A phenylalanine on a loop of the target, an amino acid-binding protein, sits among side chains from both halves of an antibody Fv. The rest of the site is mostly helical.

Target: MNIESITKVTQDIVLEGNKPAKEVAQTIGKPYSTLLREINPFDDNAKLGAGTLMDILKATNEVRPLEYIAQCIGYTLKPRVN

Starting Fv: VH: QVQLQESGPGLVKPSETLSLTCTVSGFSMKQSGLHWVRQAPGKGLEWLGVINDLGQTKYNTPFTSRLTISVDTSKNQFSLKLSSVTAADTAVYYCARNSGGGEFHWGQGTLVTVSS VL: EIVLTQSPDFQSVTPKEKVTITCRASQSVLYSLHWYQQKPDQSPKLLIKHASELLSGIPSRFSGSGSGTDFTLTINSLEAEDAATYYCQQDSTMRYTFGQGTKLEIK

Predicted complex (target, then binder):
Amino acid sequence: MNIESITKVTQDIVLEGNKPAKEVAQTIGKPYSTLLREINPFDDNAKLGAGTLMDILKATNEVRPLEYIAQCIGYTLKPRVN
Amino acid sequence: QVQLQESGPGLVKPSETLSLTCTVSGFSMKQSGLHWVRQAPGKGLEWLGVINDLGQTKYNTPFTSRLTISVDTSKNQFSLKLSSVTAADTAVYYCARNSGGGEFHWGQGTLVTVSS
Amino acid sequence: EIVLTQSPDFQSVTPKEKVTITCRASQSVLYSLHWYQQKPDQSPKLLIKHASELLSGIPSRFSGSGSGTDFTLTINSLEAEDAATYYCQQDSTMRYTFGQGTKLEIK
Repeated sequence: MNIESITKVTQDIVLEGNKPAKEVAQTIGKPYSTLLREINPFDDNAKLGAGTLMDILKATNEVRPLEYIAQCIGYTLKPRVN
Repeated sequence: QVQLQESGPGLVKPSETLSLTCTVSGFSMKQSGLHWVRQAPGKGLEWLGVINDLGQTKYNTPFTSRLTISVDTSKNQFSLKLSSVTAADTAVYYCARNSGGGEFHWGQGTLVTVSS
Repeated sequence: EIVLTQSPDFQSVTPKEKVTITCRASQSVLYSLHWYQQKPDQSPKLLIKHASELLSGIPSRFSGSGSGTDFTLTINSLEAEDAATYYCQQDSTMRYTFGQGTKLEIK
């Protein structure tokens, strides 16, 4: 269980993604400075809530933070088949 | 477009402090991890540490007592100080930037020799 | 403390042959594993990010695979300019590490 790594990977998808990070903040309904603080992996008291993580995953269409969580507890992700 | 340039003395005496500055352009420091990496002659790459624009750091464990990384966002610079150097600290020192996703943009590197 | 162990340390290879370099992580890094090429007197050059994503401008003879702890860099048909030292690097945490390097030479 490594909260720092989950927060780090989440910061990566927000900052490197196709959508500008300010637009991600707007899409999820948070001020940009608040988003940056919540995804800061240097913060020992990780403040990234599960709801905010979900909103980020939907806004970016990225799954890497969720893949990390799954692997940490002994699971892998599979895309829905339909 | 992304550019990083190391500067500082090329020769440092044993027991003194090695001091380098990296000047950056072409990116926002607010979205960056700012790294120092070194490479002793004929040896592999050794990660030293990282700093963000708020001055928060993580250091490689063997260096925690000797290494200080600092940032000055108003000057687009970050710096390295390594105290109590020995010949083992002779290396090419690189500054580098990571914007997430594992991609480093590297400076050209600067050789620092520790010698009497 | 995530240690990356590359194999082999050194390999002498005939042009046009397939080259495989491995990187093993002491614990899972998921896909946060990247491959660099370094030629003498040059800065490292990123070839592959996130285990398998080839960077723009890198020849298609380079490929990467793996996830978790076991990763492979493949050069499908070695060319003379591929003589270099190759490093794997992980950033799954805020404490980055490099493999010890694999030196490729041309026979």

Structures and binding changes all come from a prediction model, with nothing measured in the lab. Binder residues are marked HC (heavy chain) or LC (light chain), unmarked residues are the target's, and numbering is sequential along each chain. Each variant is built on the running best and replaces it only by outranking it.

Q: What does HC Q56L/LC M94K do to the starting design?

A: Predicted binding is weaker. In CDR-H2, HC Q56 hydrogen-bonds to N40 and rests against F42, while LC M94 in CDR-L3 contacts E4, K8, P41 and F42. The variant has no reliable pose, but leucine cannot keep that bond, and lysine may be repelled by K8.

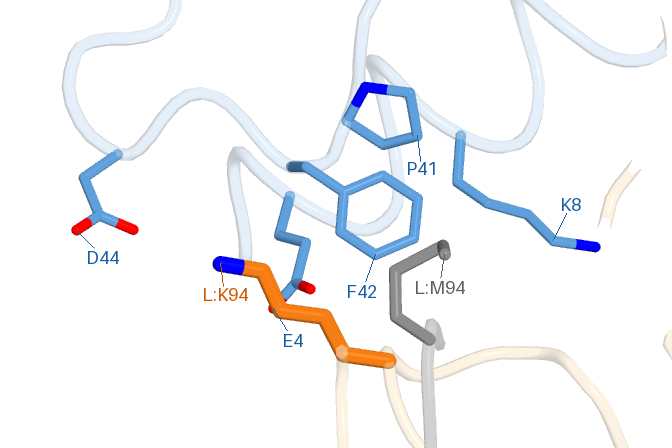
LC M94K on the earlier pose near K8 and F42, with the old side chain gray, the new one orange and target residues blue. Each close-up shows one of several predicted models, with close polar atoms joined by dashes; the description keeps to bonds found in a majority of the models.

Q: How does HC L54F/LC Y31R fare?

A: The prediction is about unchanged, so neither is kept. HC 54 only grazes N40 as either residue, and LC 31 goes from brushing E67 to brushing R64. Such marginal contacts probably contribute little.

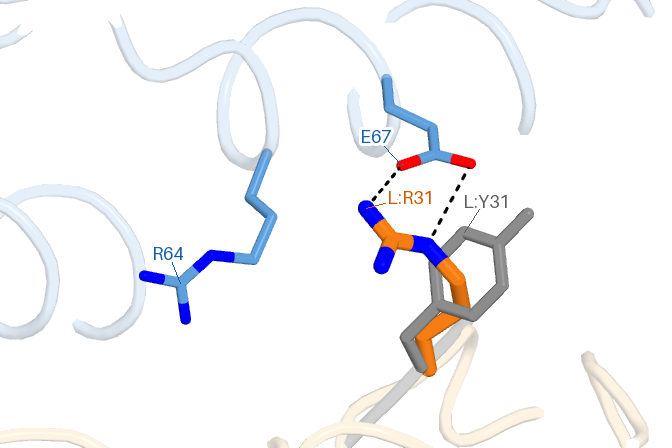
LC Y31R beside R64 and E67.

Q: What follows from LC L30W/D91Y?

A: The modelled interface deteriorates sharply. LC L30 in CDR-L1 lies against E67, Y68 and Q71, and LC D91 in CDR-L3 forms a salt bridge with K8. The new contacts are uncertain, though crowding or the lost charge could be responsible.

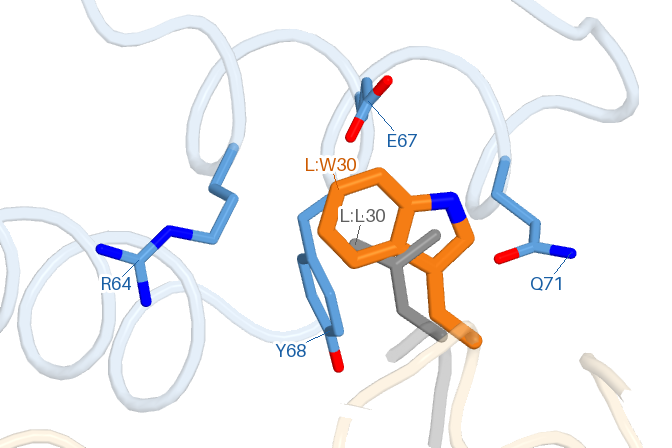
LC L30W on the earlier pose near E67, Y68 and Q71.

Q: And HC N52Y/Q56L?

A: The pair is expected to hurt badly. Both original CDR-H2 residues press against F42, and the model cannot place the variant confidently. Tyrosine may crowd the ring, while leucine gives up the bond to N40.

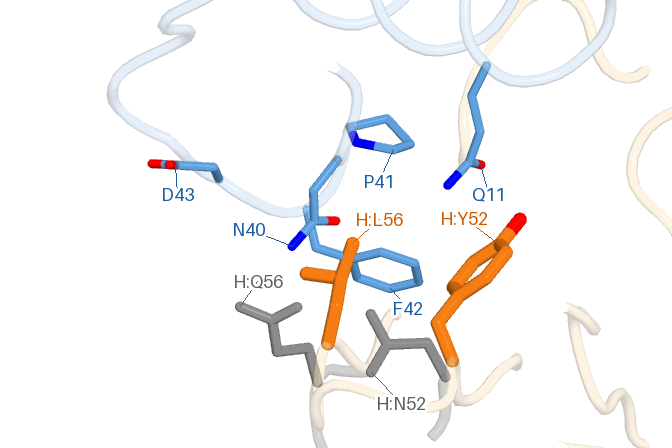
HC N52Y/Q56L on the earlier pose around N40 and F42.

Q: What about HC Q56F/LC H50Q?

A: The predicted effect is negative. The mutations replace the hydrogen-bond partners of N40 and, in CDR-L2, of R64. Without a dependable pose, it is unclear which matters more.

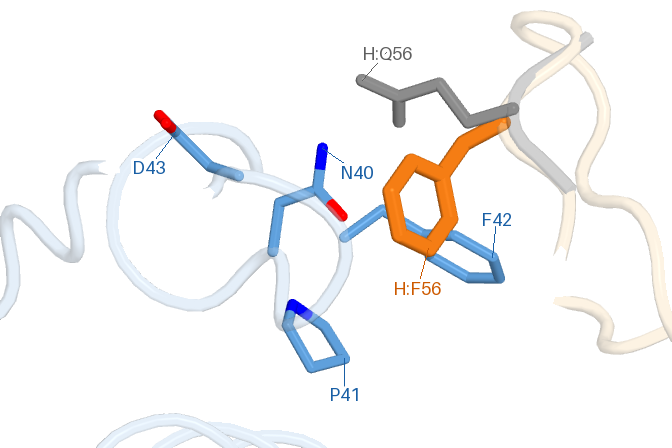
HC Q56F on the earlier pose beside N40 and F42.

Q: How does HC K30E/LC S28N compare?

A: Predicted binding is much stronger, and this becomes the running best. HC K30 in CDR-H1 has no lasting contact, whereas glutamate lies against Y32 and L36. LC 28 hydrogen-bonds to Q71 before and after. The added packing is a plausible cause, but neither mutation is tested alone.

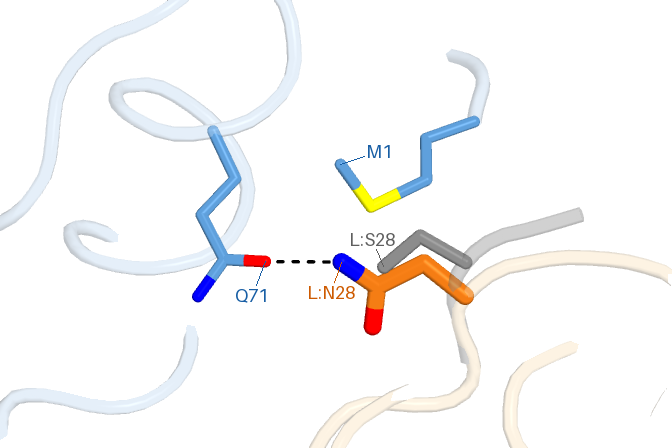
LC S28N with M1 and Q71.

Q: What does HC Q31S/LC S32E do?

A: By the model, the variant is far less likely to bind, and its placement is uncertain. HC Q31 touches L15 and hydrogen-bonds to Y32, which serine may be too short to reach. LC S32 only skims V9, and a larger, charged replacement may not fit.

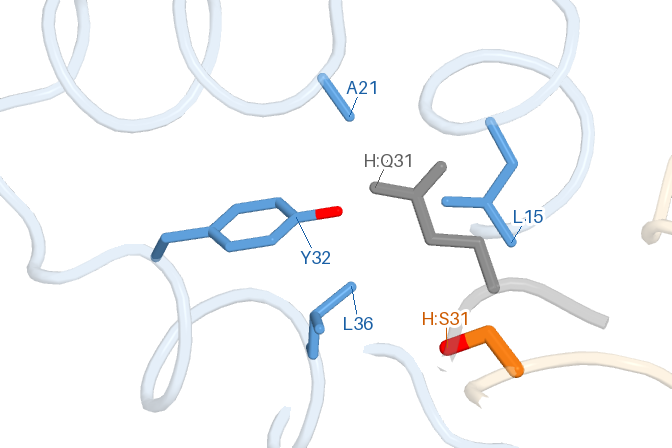
HC Q31S near L15 and Y32.

Q: How about HC Q31M/G101H?

A: The modelled interface deteriorates. Methionine trades the L15 and Y32 contacts for L36. In CDR-H3, the backbone hydrogen bond from HC G101 to E16 disappears, and histidine merely brushes L15 and E16. The new packing apparently fails to repay the lost bonds.

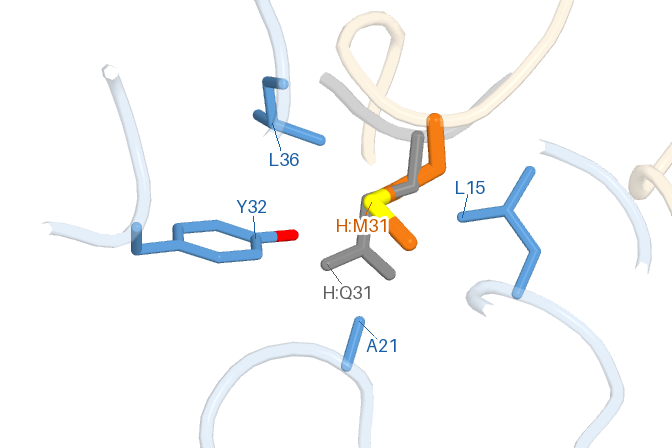
HC Q31M among L15, Y32 and L36.

Q: What happens with HC N52I alone?

A: Predicted binding is far weaker. Asparagine sits against F42, and isoleucine leaves no trustworthy pose. A hydrophobic residue might seem to suit an aromatic neighbor, but this position probably depends on asparagine's shape or polarity.

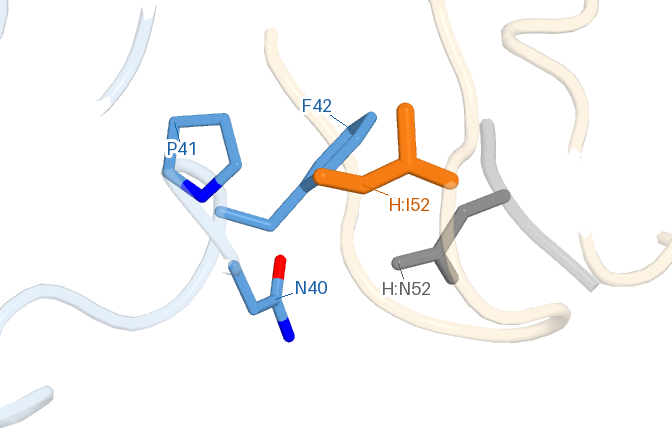
HC N52I on the earlier pose beside F42.

Q: And HC E30S alone?

A: It is expected to hurt. Glutamate's packing against Y32 and L36 is lost, and serine finds no stable partner, suggesting that reach or charge matters here.

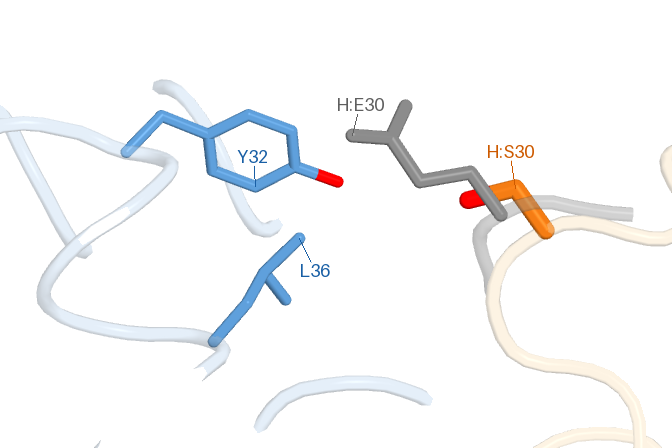
HC E30S with Y32 and L36.

Q: What is the effect of HC S99Y?

A: The modelled interface improves, and the mutation is carried forward. Serine in CDR-H3 hardly reaches L15, whereas tyrosine packs against it, plausibly covering hydrophobic surface. Elsewhere, LC S32 gains a hydrogen bond to Y68, while HC E30 loses its packing against Y32 and L36.

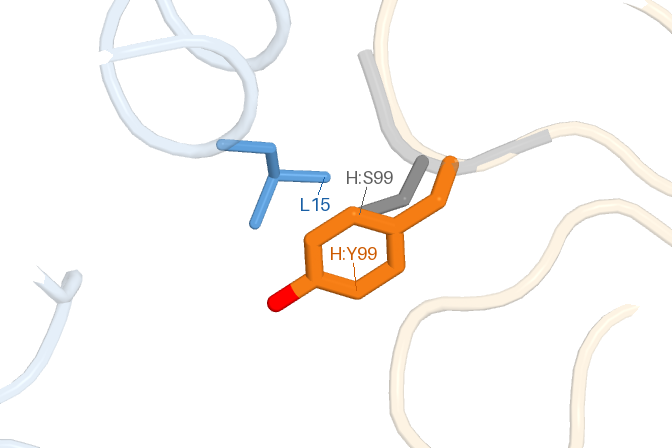
HC S99Y beside L15.

Q: How does HC N52M/G101N fare?

A: The predicted effect is strongly negative, with no settled pose. In the running best, HC N52 meets F42 and the HC G101 backbone hydrogen-bonds to D12 and E16. Methionine may disturb the first fit, and any side chain may hinder the second.

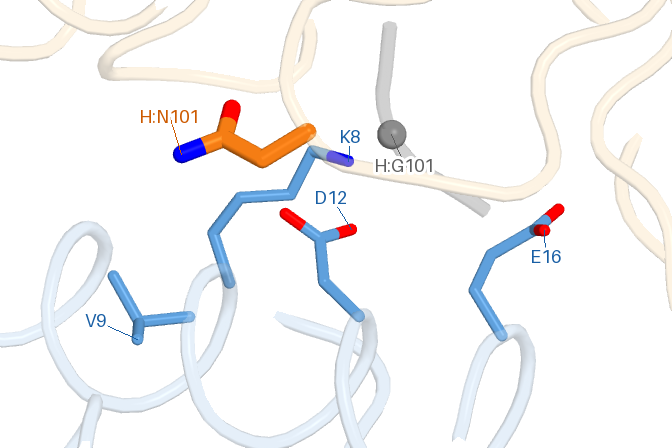
HC G101N near D12 and E16.

Q: What comes of HC Q56G/G100L?

A: Binding is predicted to be much weaker, and the new geometry is unresolved. Glycine at HC 56 removes the side chain that meets N40 and F42. HC G100 lightly touches D12, L15 and E16, where leucine may lack room.

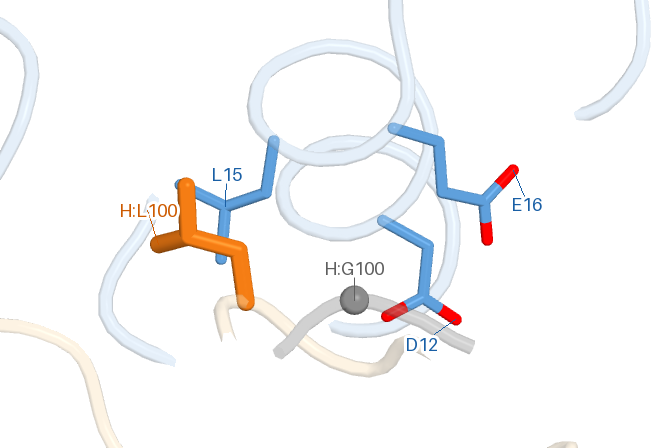
HC G100L on the earlier pose near D12, L15 and E16.

Q: What about HC G101E/LC S32W?

A: These are expected to hurt greatly. No convincing pose emerges, but glutamate would bring negative charge toward D12 and E16, the glycine's backbone partners. Tryptophan also replaces the small serine that bonds to Y68.

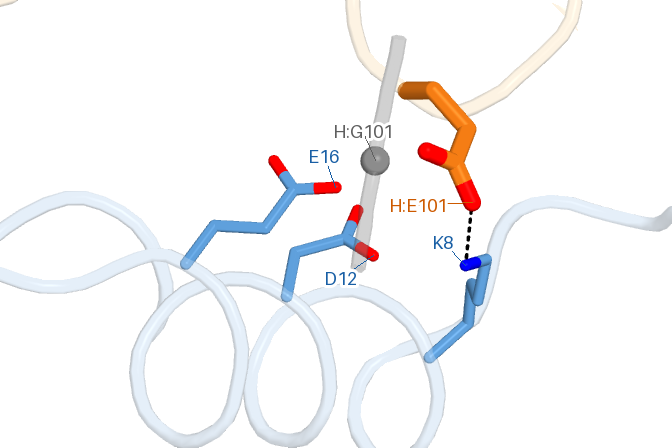
HC G101E with K8, D12 and E16.

Q: How does HC Q31W/LC L30V compare?

A: The model finds it more likely to bind, and both mutations are kept. HC Q31, by now bonded to Q11 and touching L15 and L36, gives way to a ring that nestles among Q11, L15, A21, Y32, L35, L36 and I39 and hydrogen-bonds to Y32. LC V30 retains E67 and Y68 and adds Q71. HC E30 regains Y32, and LC H50 packs against R64. Filling the largely hydrophobic patch is the likeliest explanation, although tryptophan's share is not isolated.

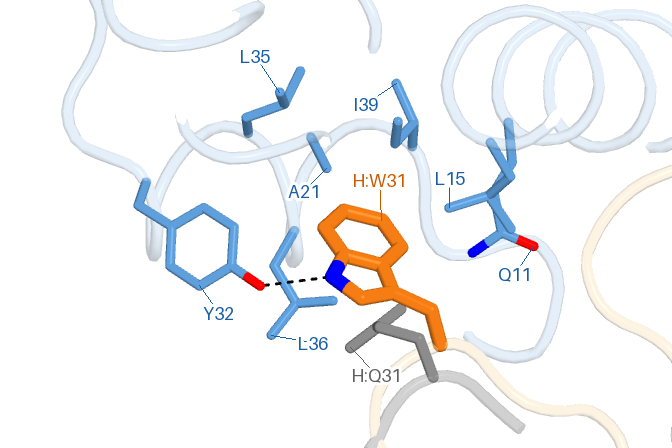
HC Q31W among L15, Y32, L35, L36 and I39.

Q: What does HC K58S/LC V30I do?

A: Predicted binding weakens. HC K58 in CDR-H2 lies along F42 and forms a salt bridge with D44, while serine scarcely reaches F42. Isoleucine keeps valine's contacts and adds M1, which seemingly cannot compensate.

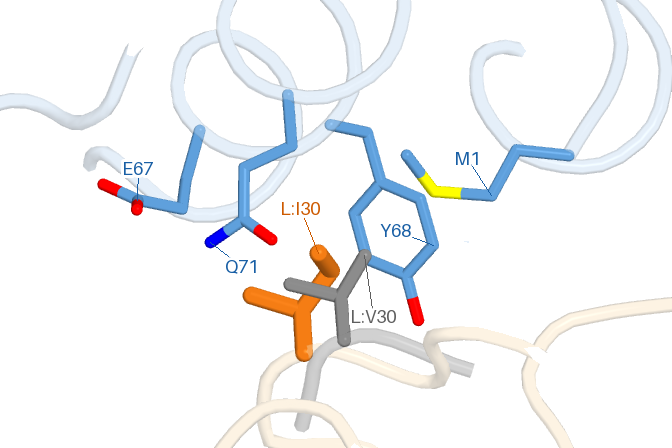
LC V30I with M1, E67, Y68 and Q71.

Q: And LC V30L/S92Q?

A: The predicted effect is roughly neutral, so the running best stands. Leucine exchanges Q71 for R64. Glutamine keeps the CDR-L3 backbone bond to S5 and adds packing against S5 and Y68. LC Y31 gains a hydrogen bond to E67, but LC V29 and LC S32 lose theirs to Y68, so gains and losses may cancel.

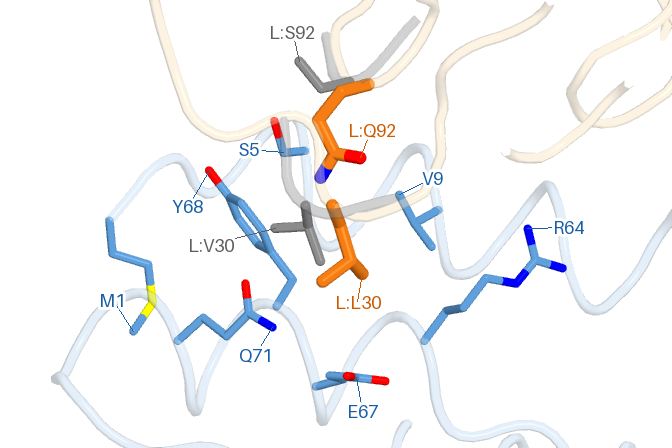
LC V30L/S92Q near S5, R64, E67 and Y68.

The best design overall carries HC K30E/Q31W/S99Y and LC S28N/L30V, and its predicted binding is much stronger than the starting design's.

Final Fv: VH: QVQLQESGPGLVKPSETLSLTCTVSGFSMEWSGLHWVRQAPGKGLEWLGVINDLGQTKYNTPFTSRLTISVDTSKNQFSLKLSSVTAADTAVYYCARNYGGGEFHWGQGTLVTVSS VL: EIVLTQSPDFQSVTPKEKVTITCRASQNVVYSLHWYQQKPDQSPKLLIKHASELLSGIPSRFSGSGSGTDFTLTINSLEAEDAATYYCQQDSTMRYTFGQGTKLEIK

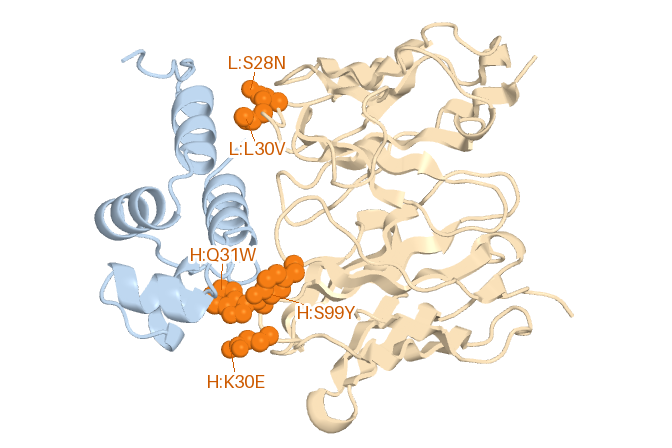
The final complex, with the target pale blue, the binder pale orange and side chains that differ from the start as orange spheres.

Against this target, the predictions favor aromatic bulk on the helical patch around L15, with tryptophan at HC 31 and tyrosine at HC 99, plus glutamate at HC 30 reaching Y32. Around F42 they favor keeping HC V50, HC N52, HC Q56, HC K58 and LC M94, which combine packing with polar links to N40 and D44. Glycine at HC 101 offers its backbone to D12 and E16, and acidic LC D91 pairs with K8. Along the helix from R64 to Q71, the preferred partners are a modest aliphatic residue at LC 30 and hydrogen-bonding residues at LC 28, LC 32 and LC 50.

The predictions disfavor hydrophobic replacements at HC 52 and HC 56, shortening HC 30, HC 31 or HC 58 to serine, adding side chains at HC 100 or HC 101, and enlarging LC 32 or LC 91. Only HC N52I and HC E30S support these cautions as single mutations, so the rest are less certain.